Designing a nanobody against the histidine utilization repressor

The target is the histidine utilization repressor of Enterobacteriaceae, a bacterial transcriptional regulator. The sequence used here may represent just one domain of it.

Target sequence: MYSSRSRSAPAPFYETVKQDICKKIADGVWQPHDRIPSEAELVAQYGFSRMTINRALRELTDEGWLVRLQGVGTFVAEPKRPVRAV

The binder is a 120-residue nanobody (VHH), numbered sequentially along its chain rather than by an antibody scheme.

Starting nanobody: QVKLQQSGGGLVQPGGSLRLSCAASESVSGGYIMGWYRQAPGNQRELVATIFAGGVTNYADSVKGRFTISRDNAKNTVYLQMNNLEPGDTAVYYCNLELGSADGDGDIYWGQGTQVTVSS

Predicted complex (target, then binder):
């Protein structure tokens, strides 16, 4: 008899999408200032609902990974760097 | 009540190749994630590769460039092509399927496991 169900719930799909996008940025698939696929393209590429993708993108933007320019696209943010001050 | 039936695996020499298959007992529509994990004796189960419903893939760093996950939707089957196998790839390989919603209260299903042994 093989196990057909885990004892723990999976992460919400929006969180899994966030993790995947961050890994791709860290791996250099997208560089700072690169335009990432549109929301509609990501819906198709992940196969998840628009609400799921939108939440992932909104949270990544709030967390500083992405910059959304309405009517233009979504871009990888410049990594924060130490500055000489303080 | 989705069941995952695995096939493939076996004994292979270093540098060899194997292809693992995992067939789901039912069509899966909507959002899902399928993947492969592995567990060597004495170790925790670790993620090897994932594929999202829309075709996006992701790989553990240790297998990147050597393993390829793919899917045949018509057969409800996911594959793991493993090339340039190393003794460190020796493990029991498990496929899984996550069916879920945006809320994260979906289900996880596991296959029965397939032994892969890389030894000279």
């Amino acid at each position: 008899m093989y196990s057909s169900r885990s004892r723990s719930a999976p992460a919400p799909f929006y969180e899994t999408v966030k993790q995947d996008i961050c890994k791709k940025i860290a791996d250099g698939v997208w560089q700072p200032h690169d335009r990432i696929p549109s929301e509609a393209e990501l819906v198709a590429q992940y196969g998840f609902s628009r609400m799921t993708i939108n939440r992932a993108l909104r949270e990544l933007t709030d967390e500083g990974w992405l910059v959304r320019l309405q009517g233009v696209g979504t871009f990888v943010a410049e990594p924060k760097r130490p500055v000489r001050a303080v | 009540q989705v069941k995952l039936q695995q096939s493939g695996g076996g004994l292979v020499q270093p540098g060899g190749s194997l292809r693992l298959s995992c067939a789901a007992s039912e069509s899966v529509s909507g959002g899902y994630i399928m993947g492969w994990y592995r567990q060597a004796p004495g170790n925790q189960r670790e993620l090897v590769a994932t594929i999202f419903a829309g075709g996006v893939t992701n790989y553990a760093d240790s297998v990147k460039g050597r393993f390829t996950i793919s899917r045949d939707n018509a057969k409800n089957t996911v594959y793991l092509q493993m090339n340039n196998l190393e003794p460190g790839d020796t493990a029991v390989y498990y496929c899984n399927l996550e069916l879920g919603s945006a809320d994260g209260d979906g289900d996880i299903y596991w296959g029965q496991g397939t032994q892969v042994t890389v030894s000279s």

The site on the target includes a loop from Arg7 to Pro12, helical residues from Phe13 to Asp27, and a second helical stretch, Ala44 to Tyr46, that runs into a loop at Gly47 and Phe48. Each design is made from the incumbent, the best design so far, and is compared with it. All mutations are in the nanobody. The structures and binding effects described here come from computation, not from laboratory measurement.

1. What happens when Ala102, in CDR3, is changed to Lys? Affinity is expected to stay about the same. Alanine only grazes the target's Pro12, and lysine finds no stable partner, so little seems to be lost or gained. The starting design remains the incumbent.

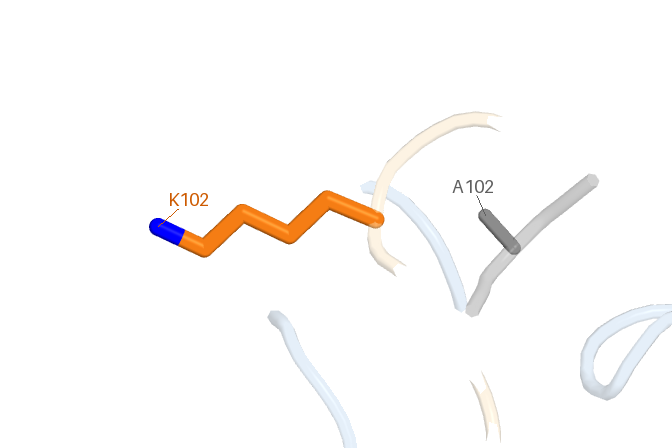
Ala102 to Lys, with the old binder laid onto the new pose and no target residue near enough to draw; close-ups show the old side chain in gray, the new in orange and target residues in blue. The close-ups each come from a single predicted structure, whose polar contacts are dashed; the description keeps to bonds found in a majority of the models.

2. How does the nanobody fare with Asn58 to Phe in CDR2 and Asp107 to Arg in CDR3? The pair is expected to make little difference to affinity, and neither is kept. Phe58 still rests against the target's Lys23 but cannot make asparagine's hydrogen bond to Asp20. The charge reversal at 107 gives up packing and a salt bridge with the target's Arg5 for a faint touch on Pro10. The contacts do not explain why these losses cost so little.

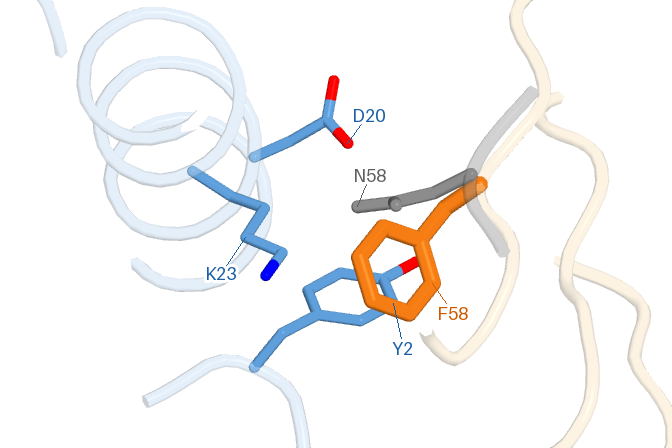
Asn58 to Phe, with the target's Tyr2, Asp20 and Lys23.

3. What comes of Phe52 to Tyr in CDR2 together with Gly100 to Tyr in CDR3? This design is expected to reduce affinity, and its pose is uncertain. In the incumbent, Phe52 lies against the target's Thr16, Asp20, Tyr46 and Phe48, while Gly100 just brushes Phe13. An added hydroxyl might crowd the first position, or a large ring might strain the loop at the second. Their effects cannot be separated, and both are dropped.

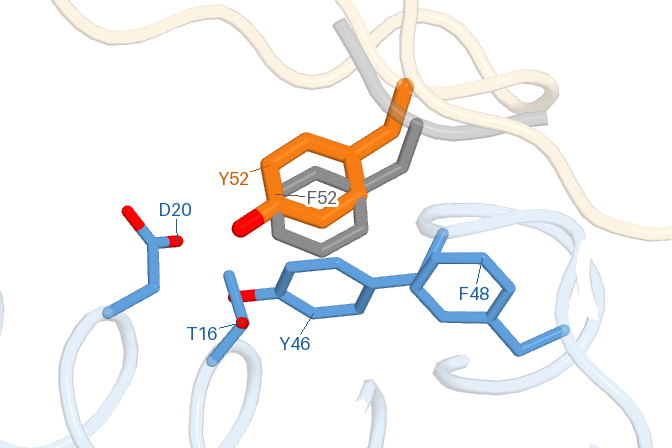
Phe52 to Tyr, with the target's Thr16, Asp20, Tyr46 and Phe48.

4. What does Asn58 to Ser do in CDR2? It is expected to enhance affinity, and this design becomes the incumbent. Serine keeps the hydrogen bond to the target's Asp20 while giving up the packing against Lys23, which now hydrogen bonds to the backbone of the nanobody's Tyr59. The shorter side chain may let this stretch settle closer to the helix. Elsewhere, the nanobody's Asp107 loses its packing against Arg5.

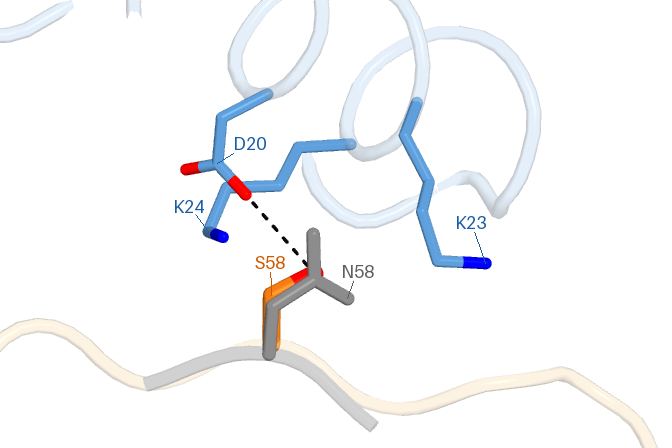
Asn58 to Ser, with the target's Asp20, Lys23 and Lys24.

5. What is the effect of Tyr59 to Glu, also in CDR2? No appreciable change in affinity is expected, so Tyr59 stays. The pose shifts and the nanobody's framework residue Gln112 leaves the target's Tyr2, but the hydrogen bond to Lys23 survives. That bond uses the backbone of residue 59, which probably explains why such a different side chain is tolerated.

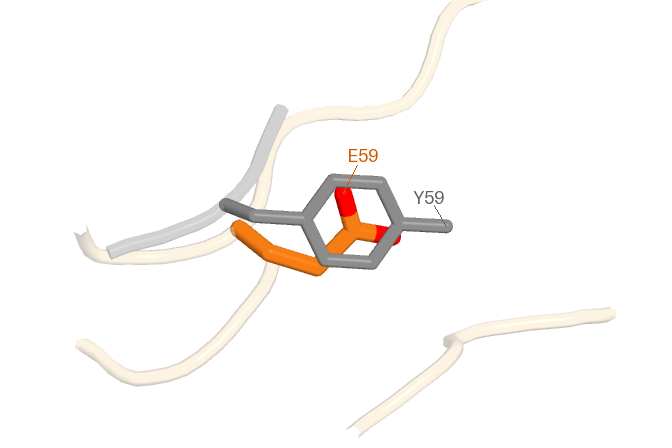
Tyr59 to Glu, with no target residue close enough to be drawn.

6. What if CDR2 takes both Gly55 to Leu and Tyr59 to Phe? Affinity is expected to fall sharply, with no reliable pose, and the incumbent stands. Both original residues bond through their backbones, Gly55 to the target's Gln45 and Tyr59 to Lys23. Since position 59 tolerates glutamate, suspicion falls on Leu55: glycine can adopt turn shapes that leucine resists. Without a design changing it alone, that remains an inference.

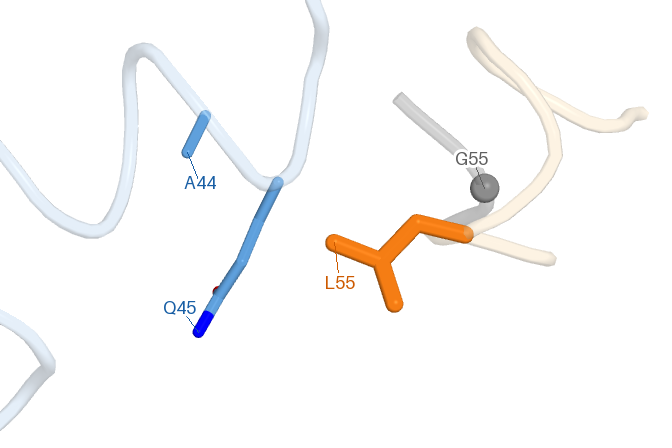
Gly55 to Leu, with the variant laid onto the earlier design's pose beside the target's Ala44 and Gln45.

7. How do Phe52 to Leu in CDR2 and Asp107 to Phe in CDR3 work out together? They are expected to reduce affinity greatly and are not carried forward. The complex has no dependable pose. Asp107 has no lasting target contact in the incumbent, so the likelier cause is the loss of the Phe52 ring. Leucine is hydrophobic too, but lacks a flat aromatic face to offer the target's Tyr46 and Phe48.

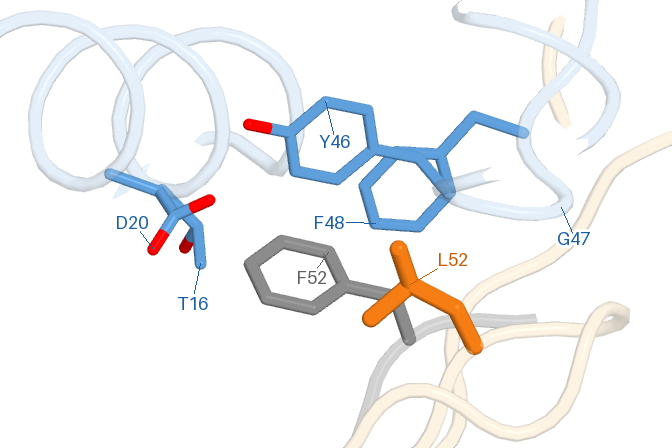
Phe52 to Leu, with the target's Thr16, Asp20, Tyr46, Gly47 and Phe48.

8. What follows from Ile33 to Val in CDR1? The mutation is expected to reduce affinity, so isoleucine is retained. Ile33 reaches the target's Phe13, Thr16 and Phe48. Valine, one carbon smaller, keeps the aromatic partners but no longer meets Thr16, which suggests a gap in the hydrophobic packing. The contact between the nanobody's Gln112 and Tyr2 also goes.

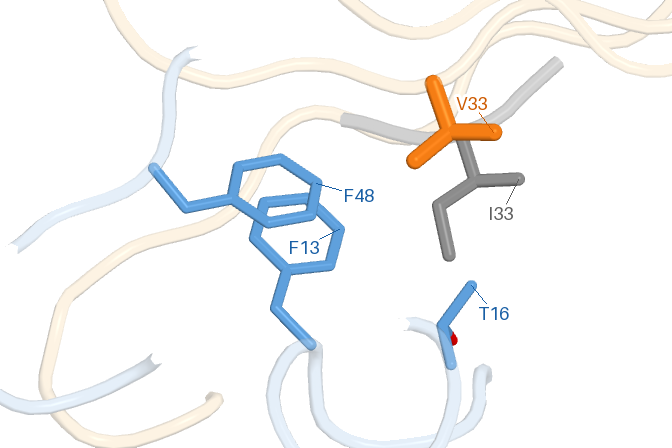
Ile33 to Val, with the target's Phe13, Thr16 and Phe48.

9. What does Val56 to Ile bring to CDR2? Enhanced affinity is expected, making this the new incumbent. Isoleucine preserves valine's backbone hydrogen bond with the target's Gln45 and its packing against Gln45 and Tyr46. It also reaches Lys24, whose long hydrocarbon stem can serve as a nonpolar surface, and this fuller fit probably accounts for the gain. The nanobody's Gln112 loses Tyr2 here too, so that contact appears dispensable.

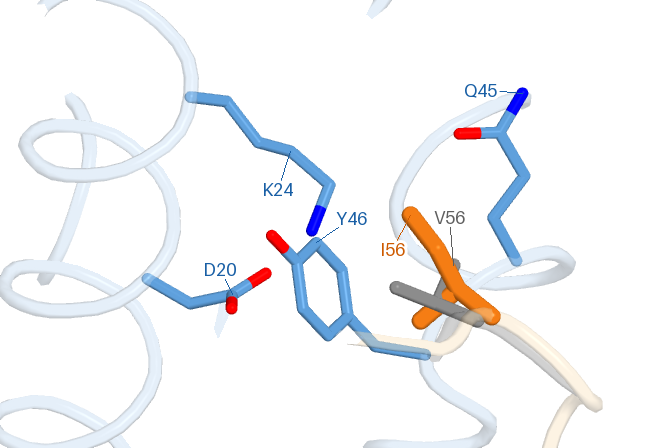
Val56 to Ile, with the target's Asp20, Lys24, Gln45 and Tyr46.

10. How does Gly100 to Arg in CDR3 turn out? It is expected to reduce affinity severely, and Gly100 stays. Where glycine hardly meets the target's Phe13, arginine packs against it and hydrogen bonds to the backbone of Ala11. These added contacts do not explain the loss. The loop may need glycine's flexibility or small size, which would also fit the earlier setback involving tyrosine here.

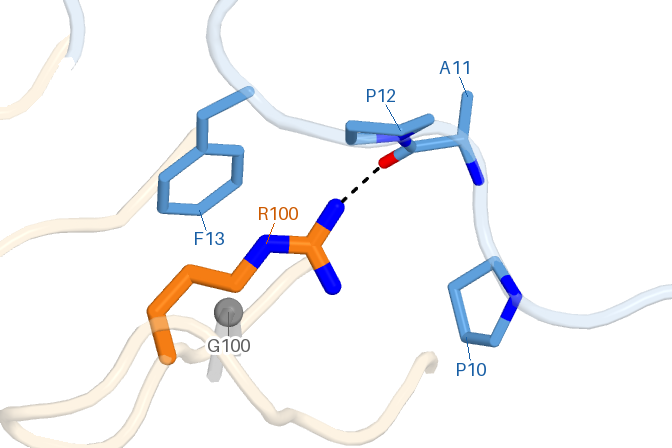
Gly100 to Arg, with the target's Pro10, Ala11, Pro12 and Phe13.

11. What happens with Phe52 to Lys in CDR2? A large drop in affinity is expected, and no trustworthy pose emerges, so the incumbent is unchanged. A flexible, charged chain replaces the ring that sits among the target's Thr16, Asp20, Tyr46 and Phe48. Although Asp20 offers an opposite charge, this spot seems to need a nonpolar ring more, in keeping with the designs containing Tyr52 and Leu52.

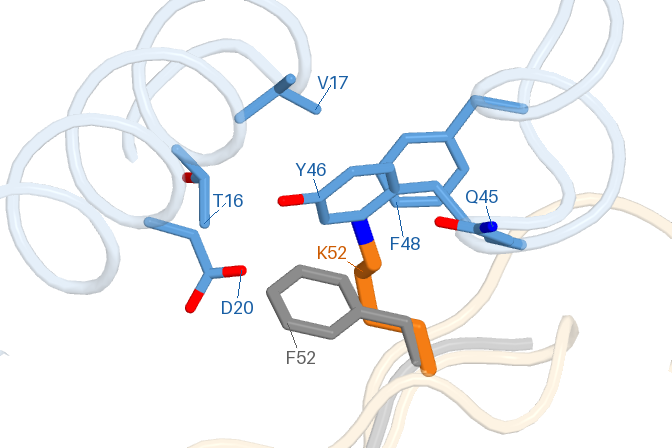
Phe52 to Lys, with the variant laid onto the earlier design's pose among the target's Thr16, Val17, Asp20, Gln45, Tyr46 and Phe48.

12. What does Gly106 to Asn do in CDR3? It is expected to leave affinity much as it is, and is not adopted. Glycine skims the target's Ala9 and Pro10, whereas asparagine packs against Pro10 and Phe13 and hydrogen bonds to the Ala11 backbone. The pose shifts, and the nanobody's Glu98 also meets Phe13. The cost of ordering a flexible loop may offset these additions.

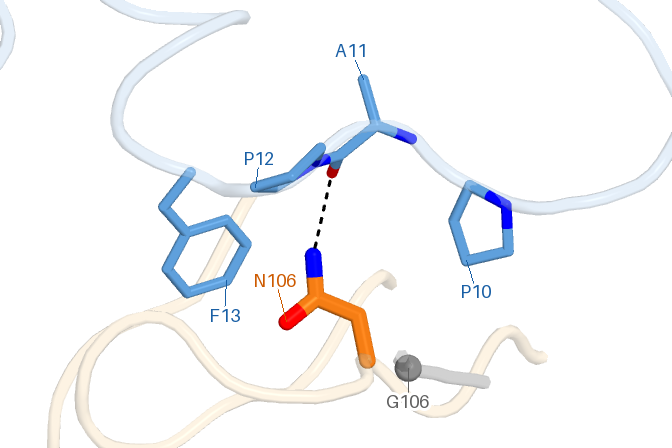
Gly106 to Asn, with the target's Pro10, Ala11, Pro12 and Phe13.

13. What results from pairing Ala53 to Ser with Ile56 to Leu in CDR2? Together they are expected to enhance affinity, and both enter the incumbent. Ser53 keeps alanine's backbone hydrogen bond with the target's Tyr46, and in place of packing against Gly47, its hydroxyl bonds to the backbones of Tyr46 and Gly47. Leu56 retains isoleucine's contacts with Lys24, Gln45 and Tyr46. The serine bonds are a plausible source of the gain, but leucine may also fit better, and neither mutation is tested alone.

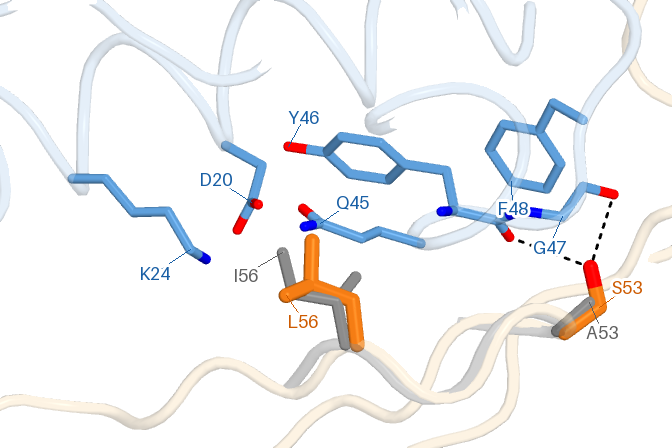
Ile56 to Leu and Ala53 to Ser, with the target's Asp20, Lys24, Gln45, Tyr46, Gly47 and Phe48.

14. How does CDR2 respond to Ser53 to Ile? This mutation is expected to reduce affinity markedly, so serine remains. Isoleucine lies against the target's Gly47 and Phe48, but the hydrogen bonds from position 53 vanish, as does the backbone bond between the nanobody's Gly55 and the target's Gln45. Since alanine and serine both allow backbone pairing, the bulky, branched side chain probably pries the turn away.

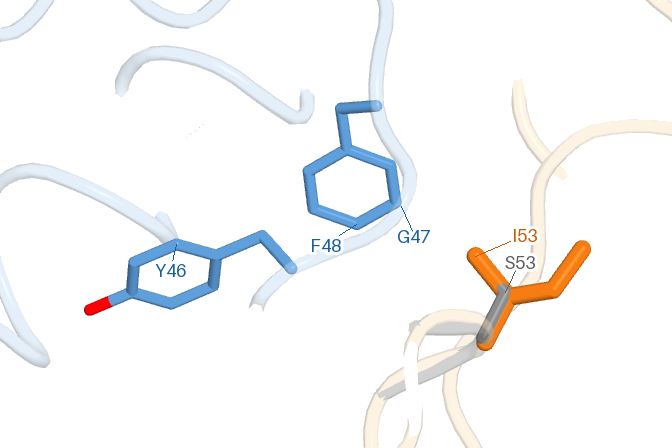
Ser53 to Ile, with the target's Tyr46, Gly47 and Phe48.

15. What does Gly106 to Asn in CDR3 do in the current incumbent? Again, affinity is expected to hold roughly steady, and glycine stays. Light touches on the target's Ser8, Ala9 and Pro10 give way to packing against Pro10 and Phe13 and a hydrogen bond to the Ala11 backbone. The repeat suggests that extra contacts here bring little net benefit.

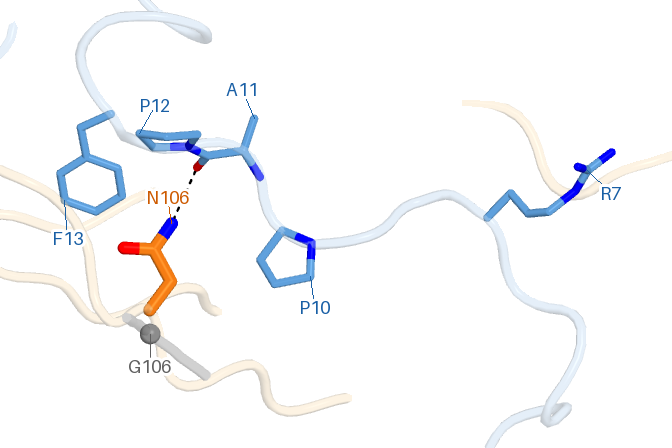
Gly106 to Asn, with the target's Arg7, Pro10, Ala11, Pro12 and Phe13.

16. What about Thr57 to Pro in CDR2 with Gly104 to Leu in CDR3? Reduced affinity is expected, and neither mutation is kept. Thr57 hydrogen bonds through its backbone to the target's Lys24, while proline only grazes that residue. The bond from the nanobody's Gly55 to Gln45 disappears too. Leu104 has no consistent contact, where glycine brushes Pro10 and Pro12. Proline's rigid ring may distort CDR2, though the leucine could share the blame.

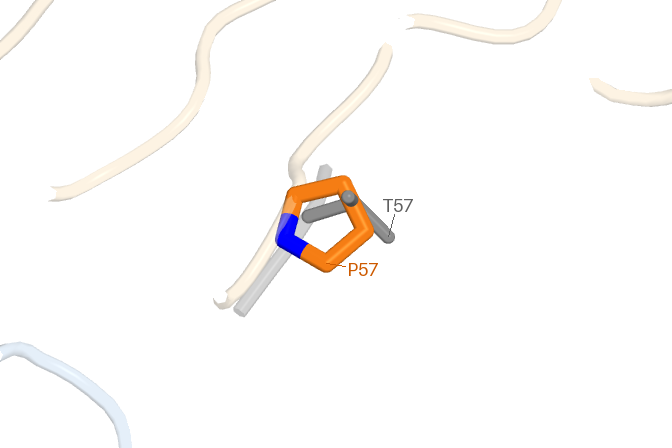
Thr57 to Pro, with no target residue close enough to be drawn.

17. What is the effect of Ile108 to Glu in CDR3? Affinity is expected to be essentially unchanged, and the incumbent stands. Both side chains rest against the target's Pro10. Tolerance of a charge suggests an exposed position where glutamate's short hydrocarbon stem is enough.

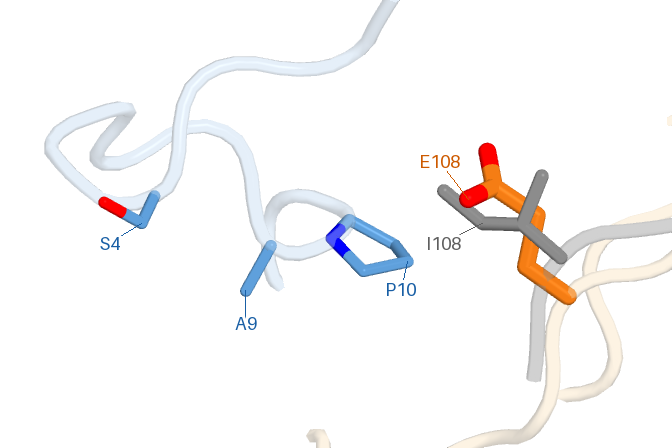
Ile108 to Glu, with the target's Ser4, Ala9 and Pro10.

The best design overall is design 13, which differs from the start by Ala53 to Ser, Val56 to Leu and Asn58 to Ser, all in CDR2. Its modelled interface is confident, and it is expected to have far better affinity than the starting nanobody.

Final nanobody: QVKLQQSGGGLVQPGGSLRLSCAASESVSGGYIMGWYRQAPGNQRELVATIFSGGLTSYADSVKGRFTISRDNAKNTVYLQMNNLEPGDTAVYYCNLELGSADGDGDIYWGQGTQVTVSS

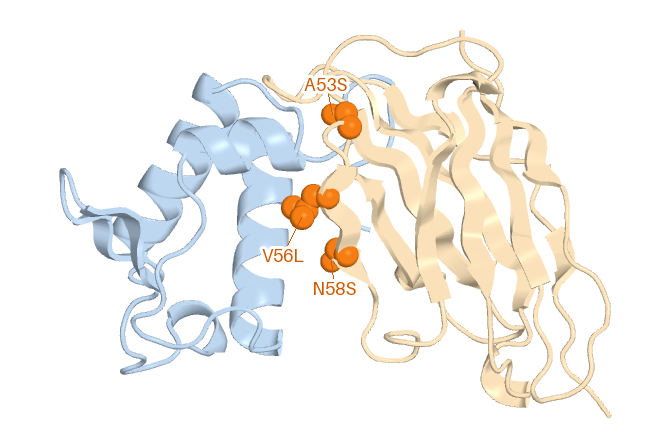
The whole final complex, with the target in pale blue, the binder in pale orange and side chains that differ from the start as orange spheres.

The predictions favor a binder anchored by CDR2, with help from CDR1. Phe52 and Ile33 supply a nonpolar ring and a full-length branched chain against the target's Thr16 and Phe48, extending to Tyr46 and Phe13 respectively. Beside them, a compact turn of Ser53, Gly54 and Gly55 pairs with the backbone of the target's Gln45 to Gly47. Position 56 favors leucine or isoleucine, long enough to reach the target's Lys24, and position 58 favors a small serine bonded to Asp20.

The backbones of the nanobody's residues 57 and 59 hold the target's Lys24 and Lys23. Framework residues Asp61 and Lys64 form salt bridges with Lys23 and Asp27 respectively, though each also sits near a like charge and neither is varied. In CDR3, Ser101 meets the target's Pro12 and Phe13, Asp107 pairs with Arg7, and Ile108 rests on Pro10, but no mutation tried in this loop yields a predicted gain.

The predictions argue against lysine at 52, bulk at 53, a shorter side chain at 33 and arginine in place of Gly100. With less certainty, because the mutations come in pairs, they also disfavor tyrosine or leucine at 52, leucine at 55 and proline at 57. They favor modest changes that improve the fit of CDR2 while preserving its backbone hydrogen bonds.